Scientist: This site on small ribosomal subunit protein bS6 mixes greasy side chains with charged ones, across a sheet and its neighbouring loops. How does a binder cover the first kind without paying too much to strip water from the second?

The target sequence is: MTQQPYYETMYILRPDIPEEEVESHVTKYRDILTEAGAEVLDNQMRGKRRLAYPIAKHKEGIYVQLSHNGDGQQVGVIEKAMRLSEDVIRYLTVKQEGPLPAPRVAPGTEAPAEPEAAAPA

The starting minibinder, 92 residues long, is: SREEQRDVLMDLLIDVKIGLGYPPSEWREAPREFSDHIERYVRENARVLQDGGHPVDVGRLRRLIRRVREARSYREYLRRLRELRRFLRASQ

Colleague: None of these binders has been made or assayed, so every structure and binding effect is a prediction. Each mutant is compared with the parent, meaning the best design up to that point.

Scientist: True or false: Y41K would boost the binder's affinity for the target.

Colleague: False; predicted affinity goes down. Binder Y41, in helix 2, rests against target R49. With lysine there, the binder cannot be placed reliably, so its new contacts are unknown. Bringing a positive charge near an arginine is a plausible cause.

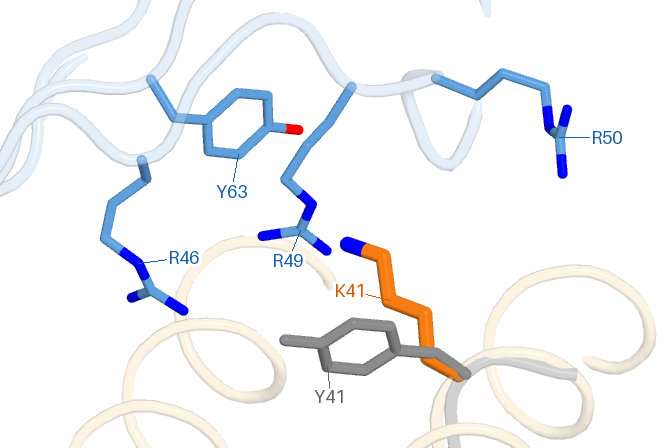
Y41K laid onto the parent's pose, with the old side chain gray, the new one orange, and target R46, R49, R50 and Y63 blue. Each close-up shows one of several predicted models, with close polar atoms joined by dashes; the text goes by what most predictions agree on, which may be fewer bonds.

Scientist: Does I14Y weaken binding?

Colleague: Yes, it is predicted to. Binder I14, in helix 1, sits on a hydrophobic patch of the target's sheet formed by M10, I12 and L92. The mutant's binding geometry is uncertain, but a rigid ring with a polar tip may fit that patch poorly.

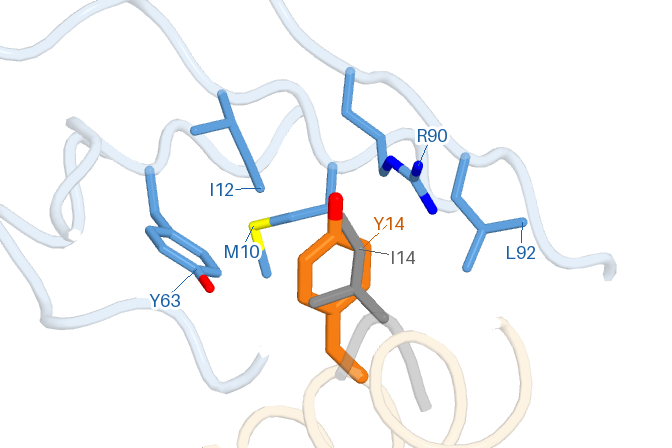
I14Y with target M10, I12, Y63, R90 and L92.

Scientist: How is the favourability of binding affected by D15F together with K17M?

Colleague: It is predicted to go down. In the parent's helix 1, D15 forms a salt bridge with target R49 and touches A52, while binder K17 hydrogen-bonds to the backbone of target Y91 and leans on L92. Neither replacement can make those polar links, but without a dependable modelled complex, this pair cannot tell us which swap hurts.

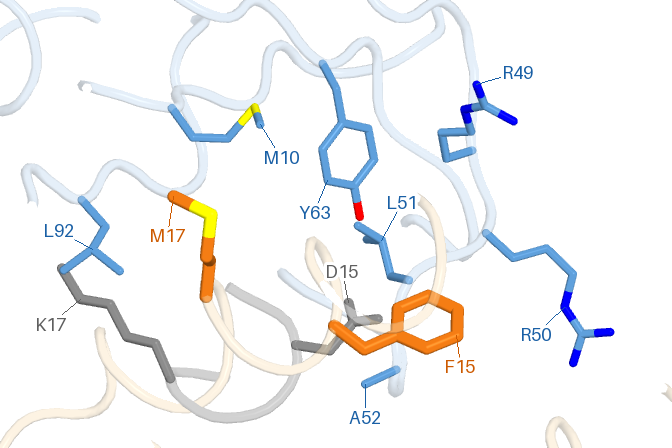
D15F and K17M with target residues including R49, A52 and L92.

Scientist: Can you tell me how binding shifts, if at all, with R6P?

Colleague: It shifts downward in the prediction. Binder R6, in helix 1, hydrogen-bonds to target Y6. Proline cannot replace that bond and tends to disrupt helices. Either could matter, though the mutant has no trustworthy placement to inspect.

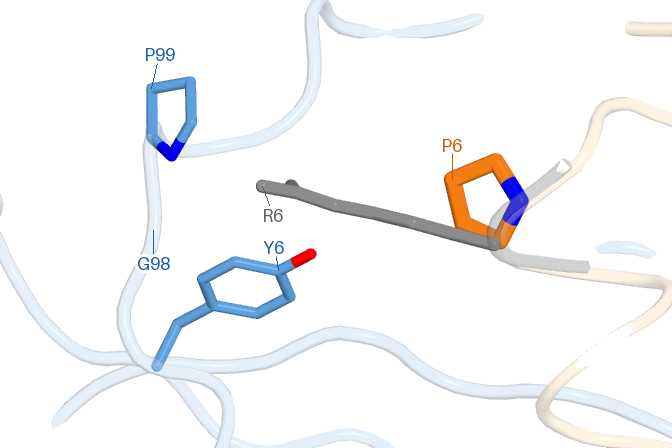
R6P laid onto the parent's pose, with target Y6, G98 and P99.

Scientist: Should I expect I14M with F34G to boost binding?

Colleague: Yes, a boost is predicted, and this mutant becomes the parent. Binder M14 keeps isoleucine's contacts with target M10, I12 and L92 and also reaches R90 and Y91, perhaps because its flexible chain can follow the surface. In helix 2, binder F34 lay against target A52, whereas glycine only grazes A52 and Y53. Binder Y22 gains a hydrogen bond to the backbone of target P54, and binder A30 meets target Y53. Neither swap can be credited alone.

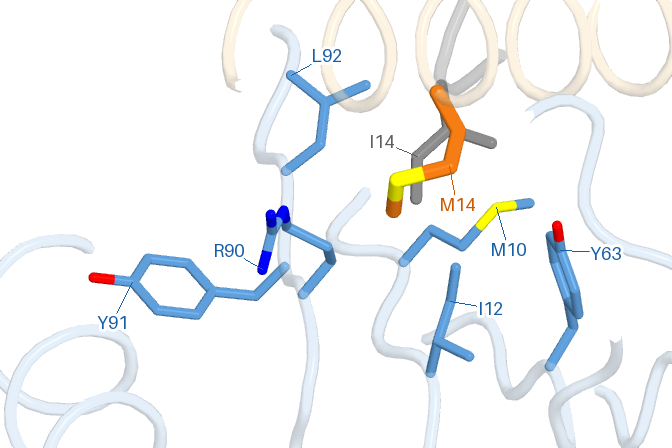
I14M with target M10, I12, Y63, R90, Y91 and L92.

Scientist: After I18E, how well does this binder bind?

Colleague: Less well than before, by the prediction. Binder I18, in helix 1, nestles against the target's loop residues Y53 and I55. Glutamate contacts target L51 and Y53, and hydrogen-bonds to Y63 and the backbone of A52 and Y53. Those bonds may not repay the cost of taking a carboxylate out of water.

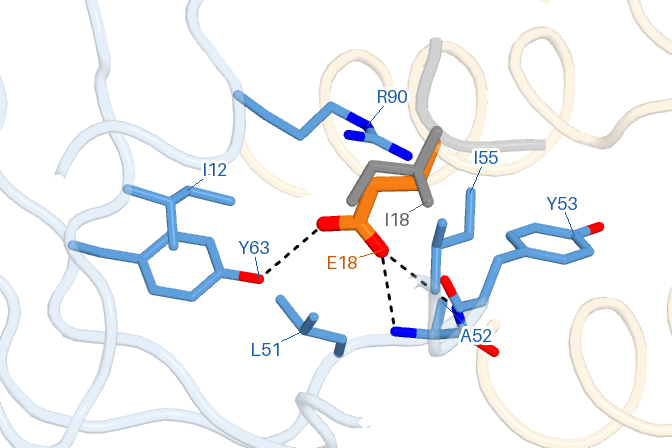
I18E with target residues including L51, A52, Y53, I55 and Y63.

Scientist: True or false: E3F with D11K would raise affinity.

Colleague: False; computed affinity stays about level, so the parent stands. Both swaps are in helix 1. Binder E3 skims target P101, A102 and R104, and phenylalanine settles on P101. Binder D11 has salt bridges to target R46 and R49, which lysine exchanges for contact with Y63. New contacts elsewhere, including a salt bridge from binder D7 to target R46, may offset the loss.

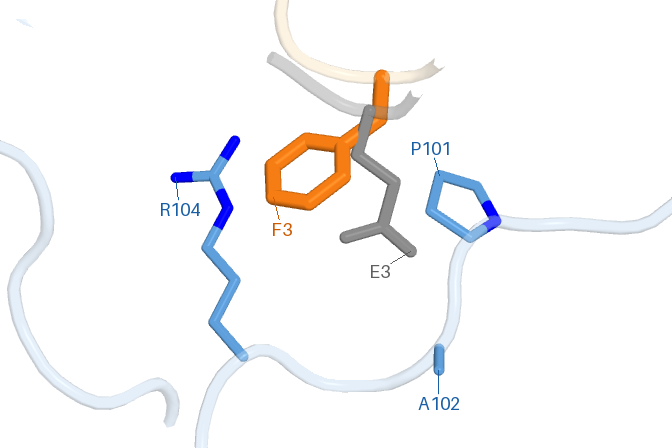
E3F with target P101, A102 and R104.

Scientist: Does R6W weaken binding?

Colleague: Yes, in the prediction it does. Binder R6 both touches and hydrogen-bonds to target Y6, while tryptophan lies against target E8 and Q96 instead. The mutant falls behind despite a new hydrogen bond from binder Y41 to target R49. Taken with proline's result, this suggests that arginine's long polar reach is useful here.

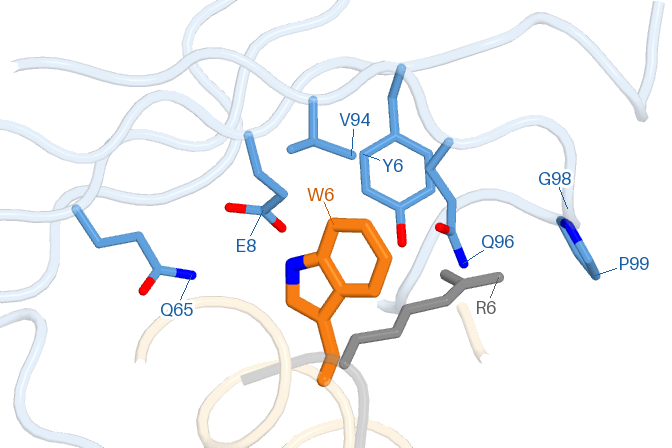
R6W with target residues including Y6, E8 and Q96.

Scientist: How is the favourability of binding affected by D15F alone?

Colleague: It is predicted to fall sharply. In this parent, D15 touches target A52 without the earlier salt bridge, so a lost charge pair is an unlikely explanation. No reliable arrangement emerges for the mutant, but the ring may be too bulky. This swap could also account for the earlier decline alongside K17M.

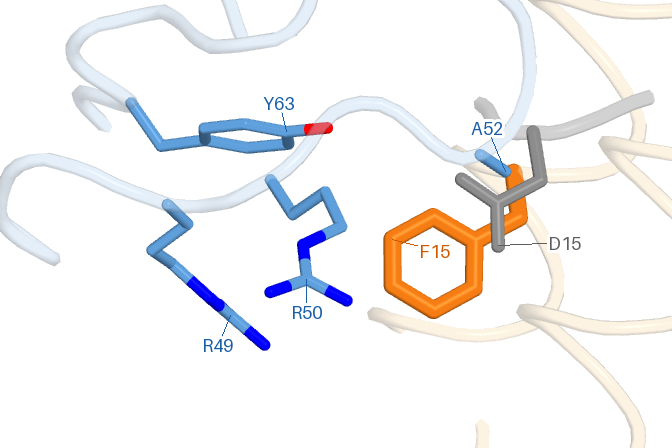
D15F with target R49, R50, A52 and Y63.

Scientist: How does binding shift, if at all, with D11Y?

Colleague: Predicted binding shifts upward, and the swap is carried forward. Aspartate's salt bridges to target R46 and R49 go, but binder Y11 lies against both arginines as well as target M10 and Y63. Binder D7 also switches its salt bridge from target R104 to R46. Aromatic rings pair well with arginine, and broad contact seems to count for more than negative charge here, which fits the tolerance of lysine earlier.

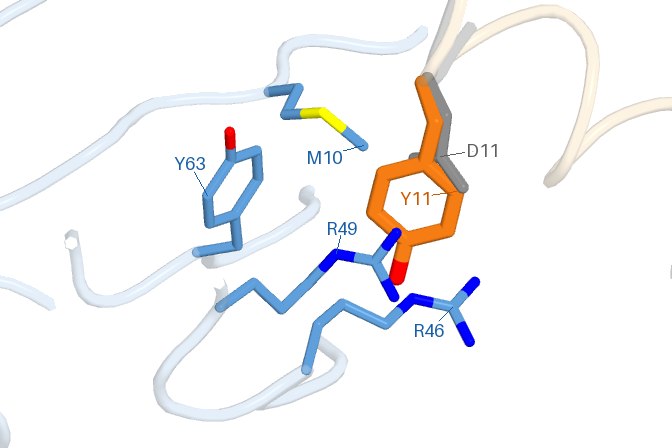
D11Y with target M10, R46, R49 and Y63.

Scientist: Should I expect E33I to boost binding?

Colleague: No, expect little change. Binder E33, in helix 2, only brushes target A52 in this parent, and isoleucine does the same. A greasier side chain presumably gains little when it buries so little.

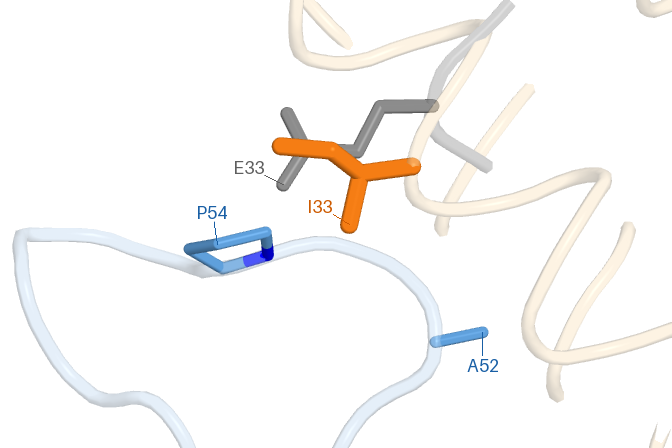
E33I with target A52 and P54.

Scientist: After G19F, how well does the binder bind?

Colleague: It is expected to bind less well. Binder G19, in helix 1, has only glancing contact with target Y53. Phenylalanine reaches target A52, and binder I18 picks up target L51, but binder I18 and I38 lose target Y53, and binder K17 loses target L92. The added bulk may push its neighbours out of position.

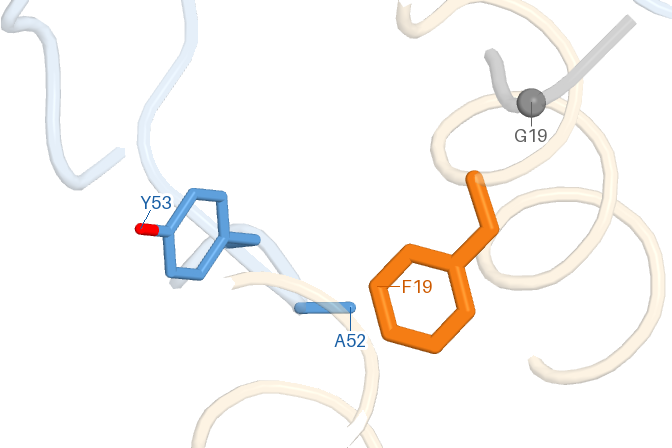
G19F with target A52 and Y53.

Scientist: True or false: H37L would boost affinity.

Colleague: False; modelled affinity stays roughly level. Binder H37, in helix 2, rests on target A52, and so does leucine. Either seems able to cover that small methyl group, and the parent keeps histidine.

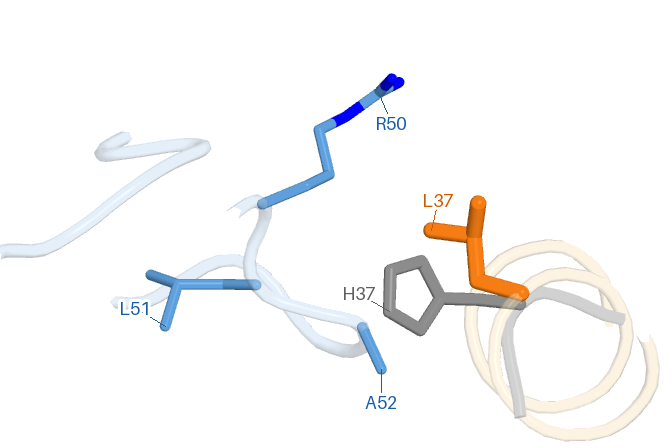
H37L with target R50, L51 and A52.

Scientist: Does G34V weaken binding?

Colleague: No, it is predicted to strengthen it greatly, making this the new parent. Like glycine, valine only grazes target A52 and Y53, so its own contacts don't explain the gain. Elsewhere, binder D7 regains its salt bridge to target R104, binder I18 meets target A52, and the backbone of binder G21 hydrogen-bonds to target Y53. Binder D15, Y22 and I38 lose their respective links to target A52, P54 and Y53. Valine may steady helix 2 relative to flexible glycine, or adjust how the binder sits against the loop.

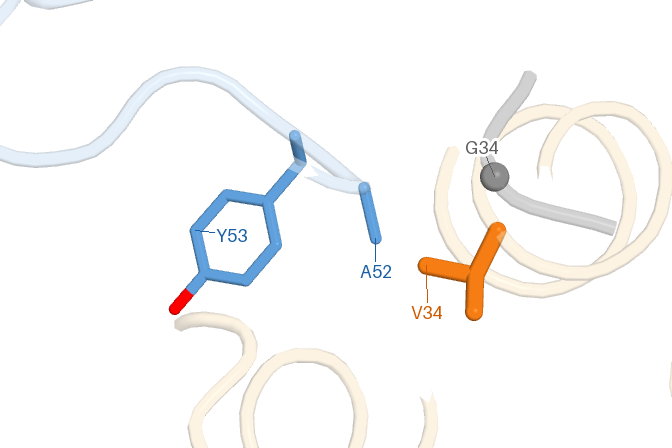
G34V, with the old binder laid onto the new pose, beside target A52 and Y53.

Scientist: How is the favourability of binding affected by M10K in the binder?

Colleague: It goes down in the prediction. Binder M10, in helix 1, spreads across target E8, T9, M10, L92 and V94. Lysine keeps only E8 of these, forming a salt bridge, and hydrogen-bonds to target Q65, but it approaches the positive target R46. Binder R6, D7 and Q92 also lose polar links. The new bonds apparently cannot make up for lost hydrophobic cover and nearby repulsion.

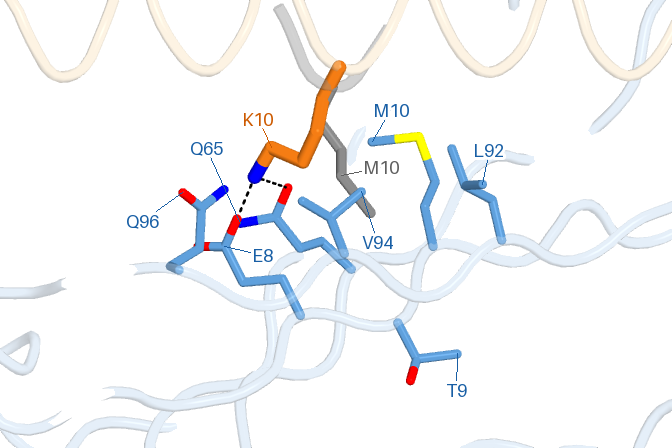
Binder M10K with target residues including E8, M10, Q65, L92 and V94.

Scientist: Can you tell me how binding shifts with E3A plus E33M?

Colleague: It hardly shifts in the prediction. Binder E3 hydrogen-bonds to the backbone of target A102 in this parent, while alanine finds no lasting partner. Binder residue 33 lies against target Y53 as either glutamate or methionine, and binder I18 gains contact with target R90. Neither glutamate appears essential.

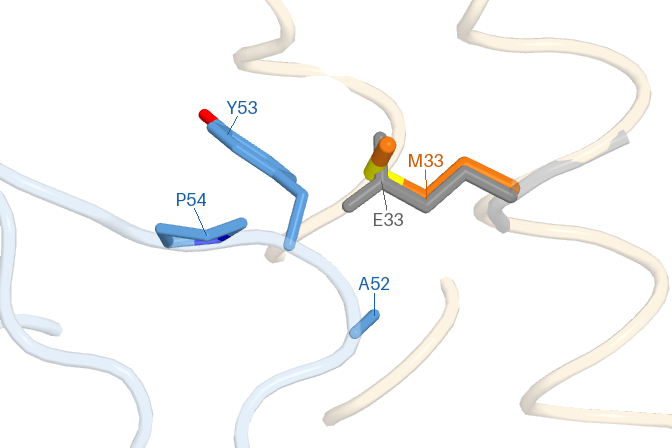
E33M with target A52, Y53 and P54.

Scientist: Should I expect E3A with D51A to boost binding?

Colleague: No, expect about the same. Here binder A3 touches target P101 in place of glutamate's bond to A102, and binder R6 gains a hydrogen bond to the backbone of target E97. Binder residue 51, in helix 2, makes no persistent contact either way, which may be why alanine is tolerated.

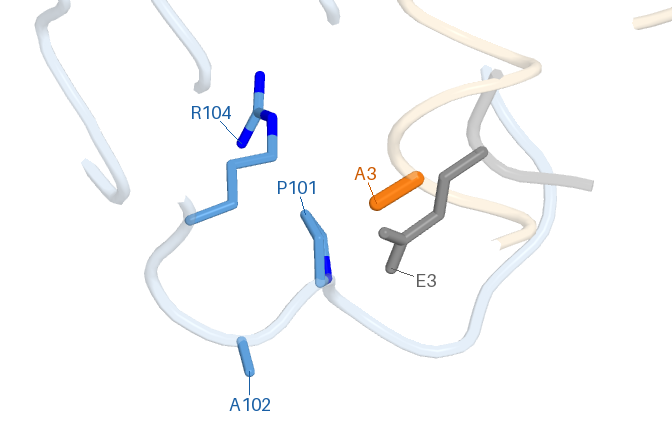
E3A with target P101, A102 and R104.

Scientist: After K17M and Y41V, how well does the binder bind?

Colleague: About as well as before, by the prediction. Binder M17 keeps lysine's contact with target L92 but loses Y91, hydrogen bond included. Binder Y41 only skims target R49 in this parent, and valine has no regular partner. Binder L13 and I18 gain contacts with target L92 and R90 respectively, perhaps balancing hydrogen bonds lost by binder R6 and Y22. This hints that Y41K suffered from its charge, though the parent differs.

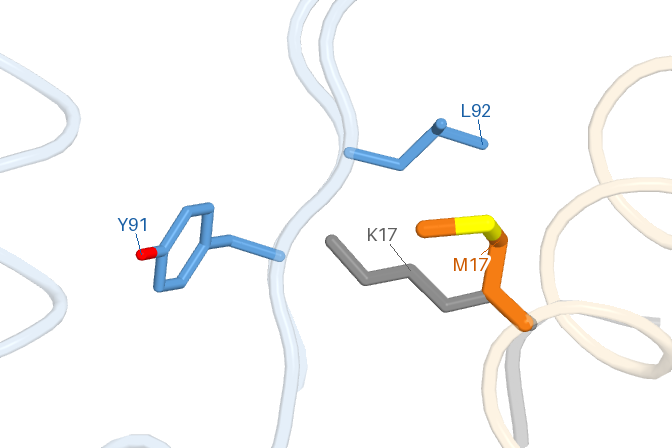
K17M with target Y91 and L92.

Scientist: True or false: E3A alone would boost affinity.

Colleague: False; predicted affinity stays about level. Alanine gives up the hydrogen bond to target A102 and rests against target P101 and R104, apparently an even trade.

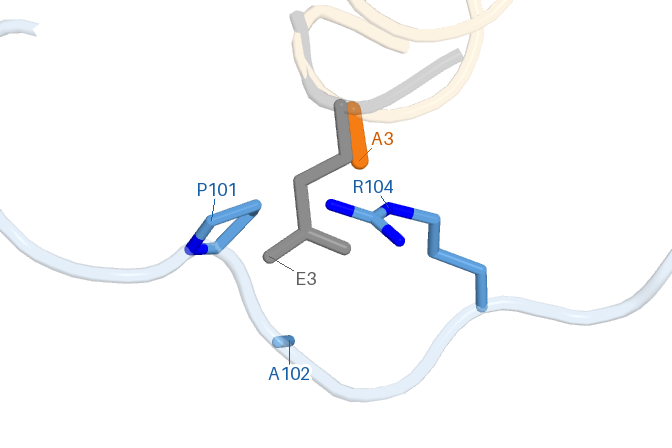
E3A beside target P101, A102 and R104.

Scientist: Which design comes out best overall?

Colleague: The parent that emerges from G34V. Relative to the start it carries D11Y, I14M and F34V, and it is predicted to bind far better, with a confidently modelled interface.

Its sequence is: SREEQRDVLMYLLMDVKIGLGYPPSEWREAPREVSDHIERYVRENARVLQDGGHPVDVGRLRRLIRRVREARSYREYLRRLRELRRFLRASQ

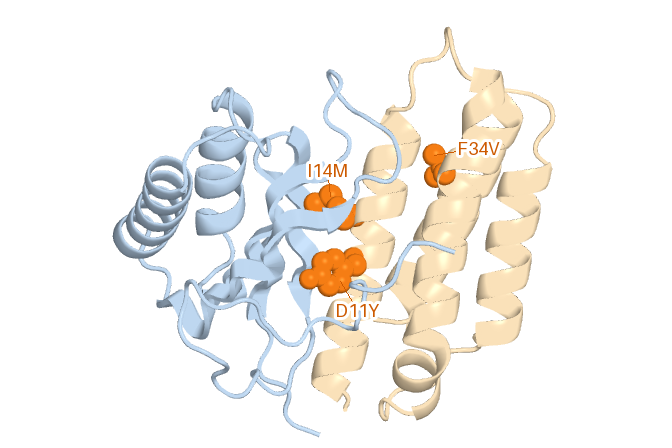
The whole final complex, with the target pale blue, the binder pale orange and the side chains that differ from the start as orange spheres.

Scientist: So what does this target want from a binder?

Colleague: The predictions favour a helix that lays hydrophobic side chains across the sheet and the adjoining loop. On the binder, that means methionine at 10, a nonpolar chain such as methionine at 14, tyrosine at 11 against the target's arginines, and isoleucine at 18 beside target Y53. Polar links flank that core, from binder R6 to target Y6 and from binder D7 to target R46 and R104. In helix 2, valine at 34 is strongly favoured over glycine despite making little direct contact.

Binder positions 3, 17, 33, 37 and 51 appear to tolerate the swaps described, without clear benefit. The predictions disfavour lysine at 10 or 41, glutamate at 18, aromatic rings at 14, 15 or 19, and proline or tryptophan at 6. In this core, a new hydrogen bond or salt bridge looks like a poor exchange for a well-fitting hydrophobic contact.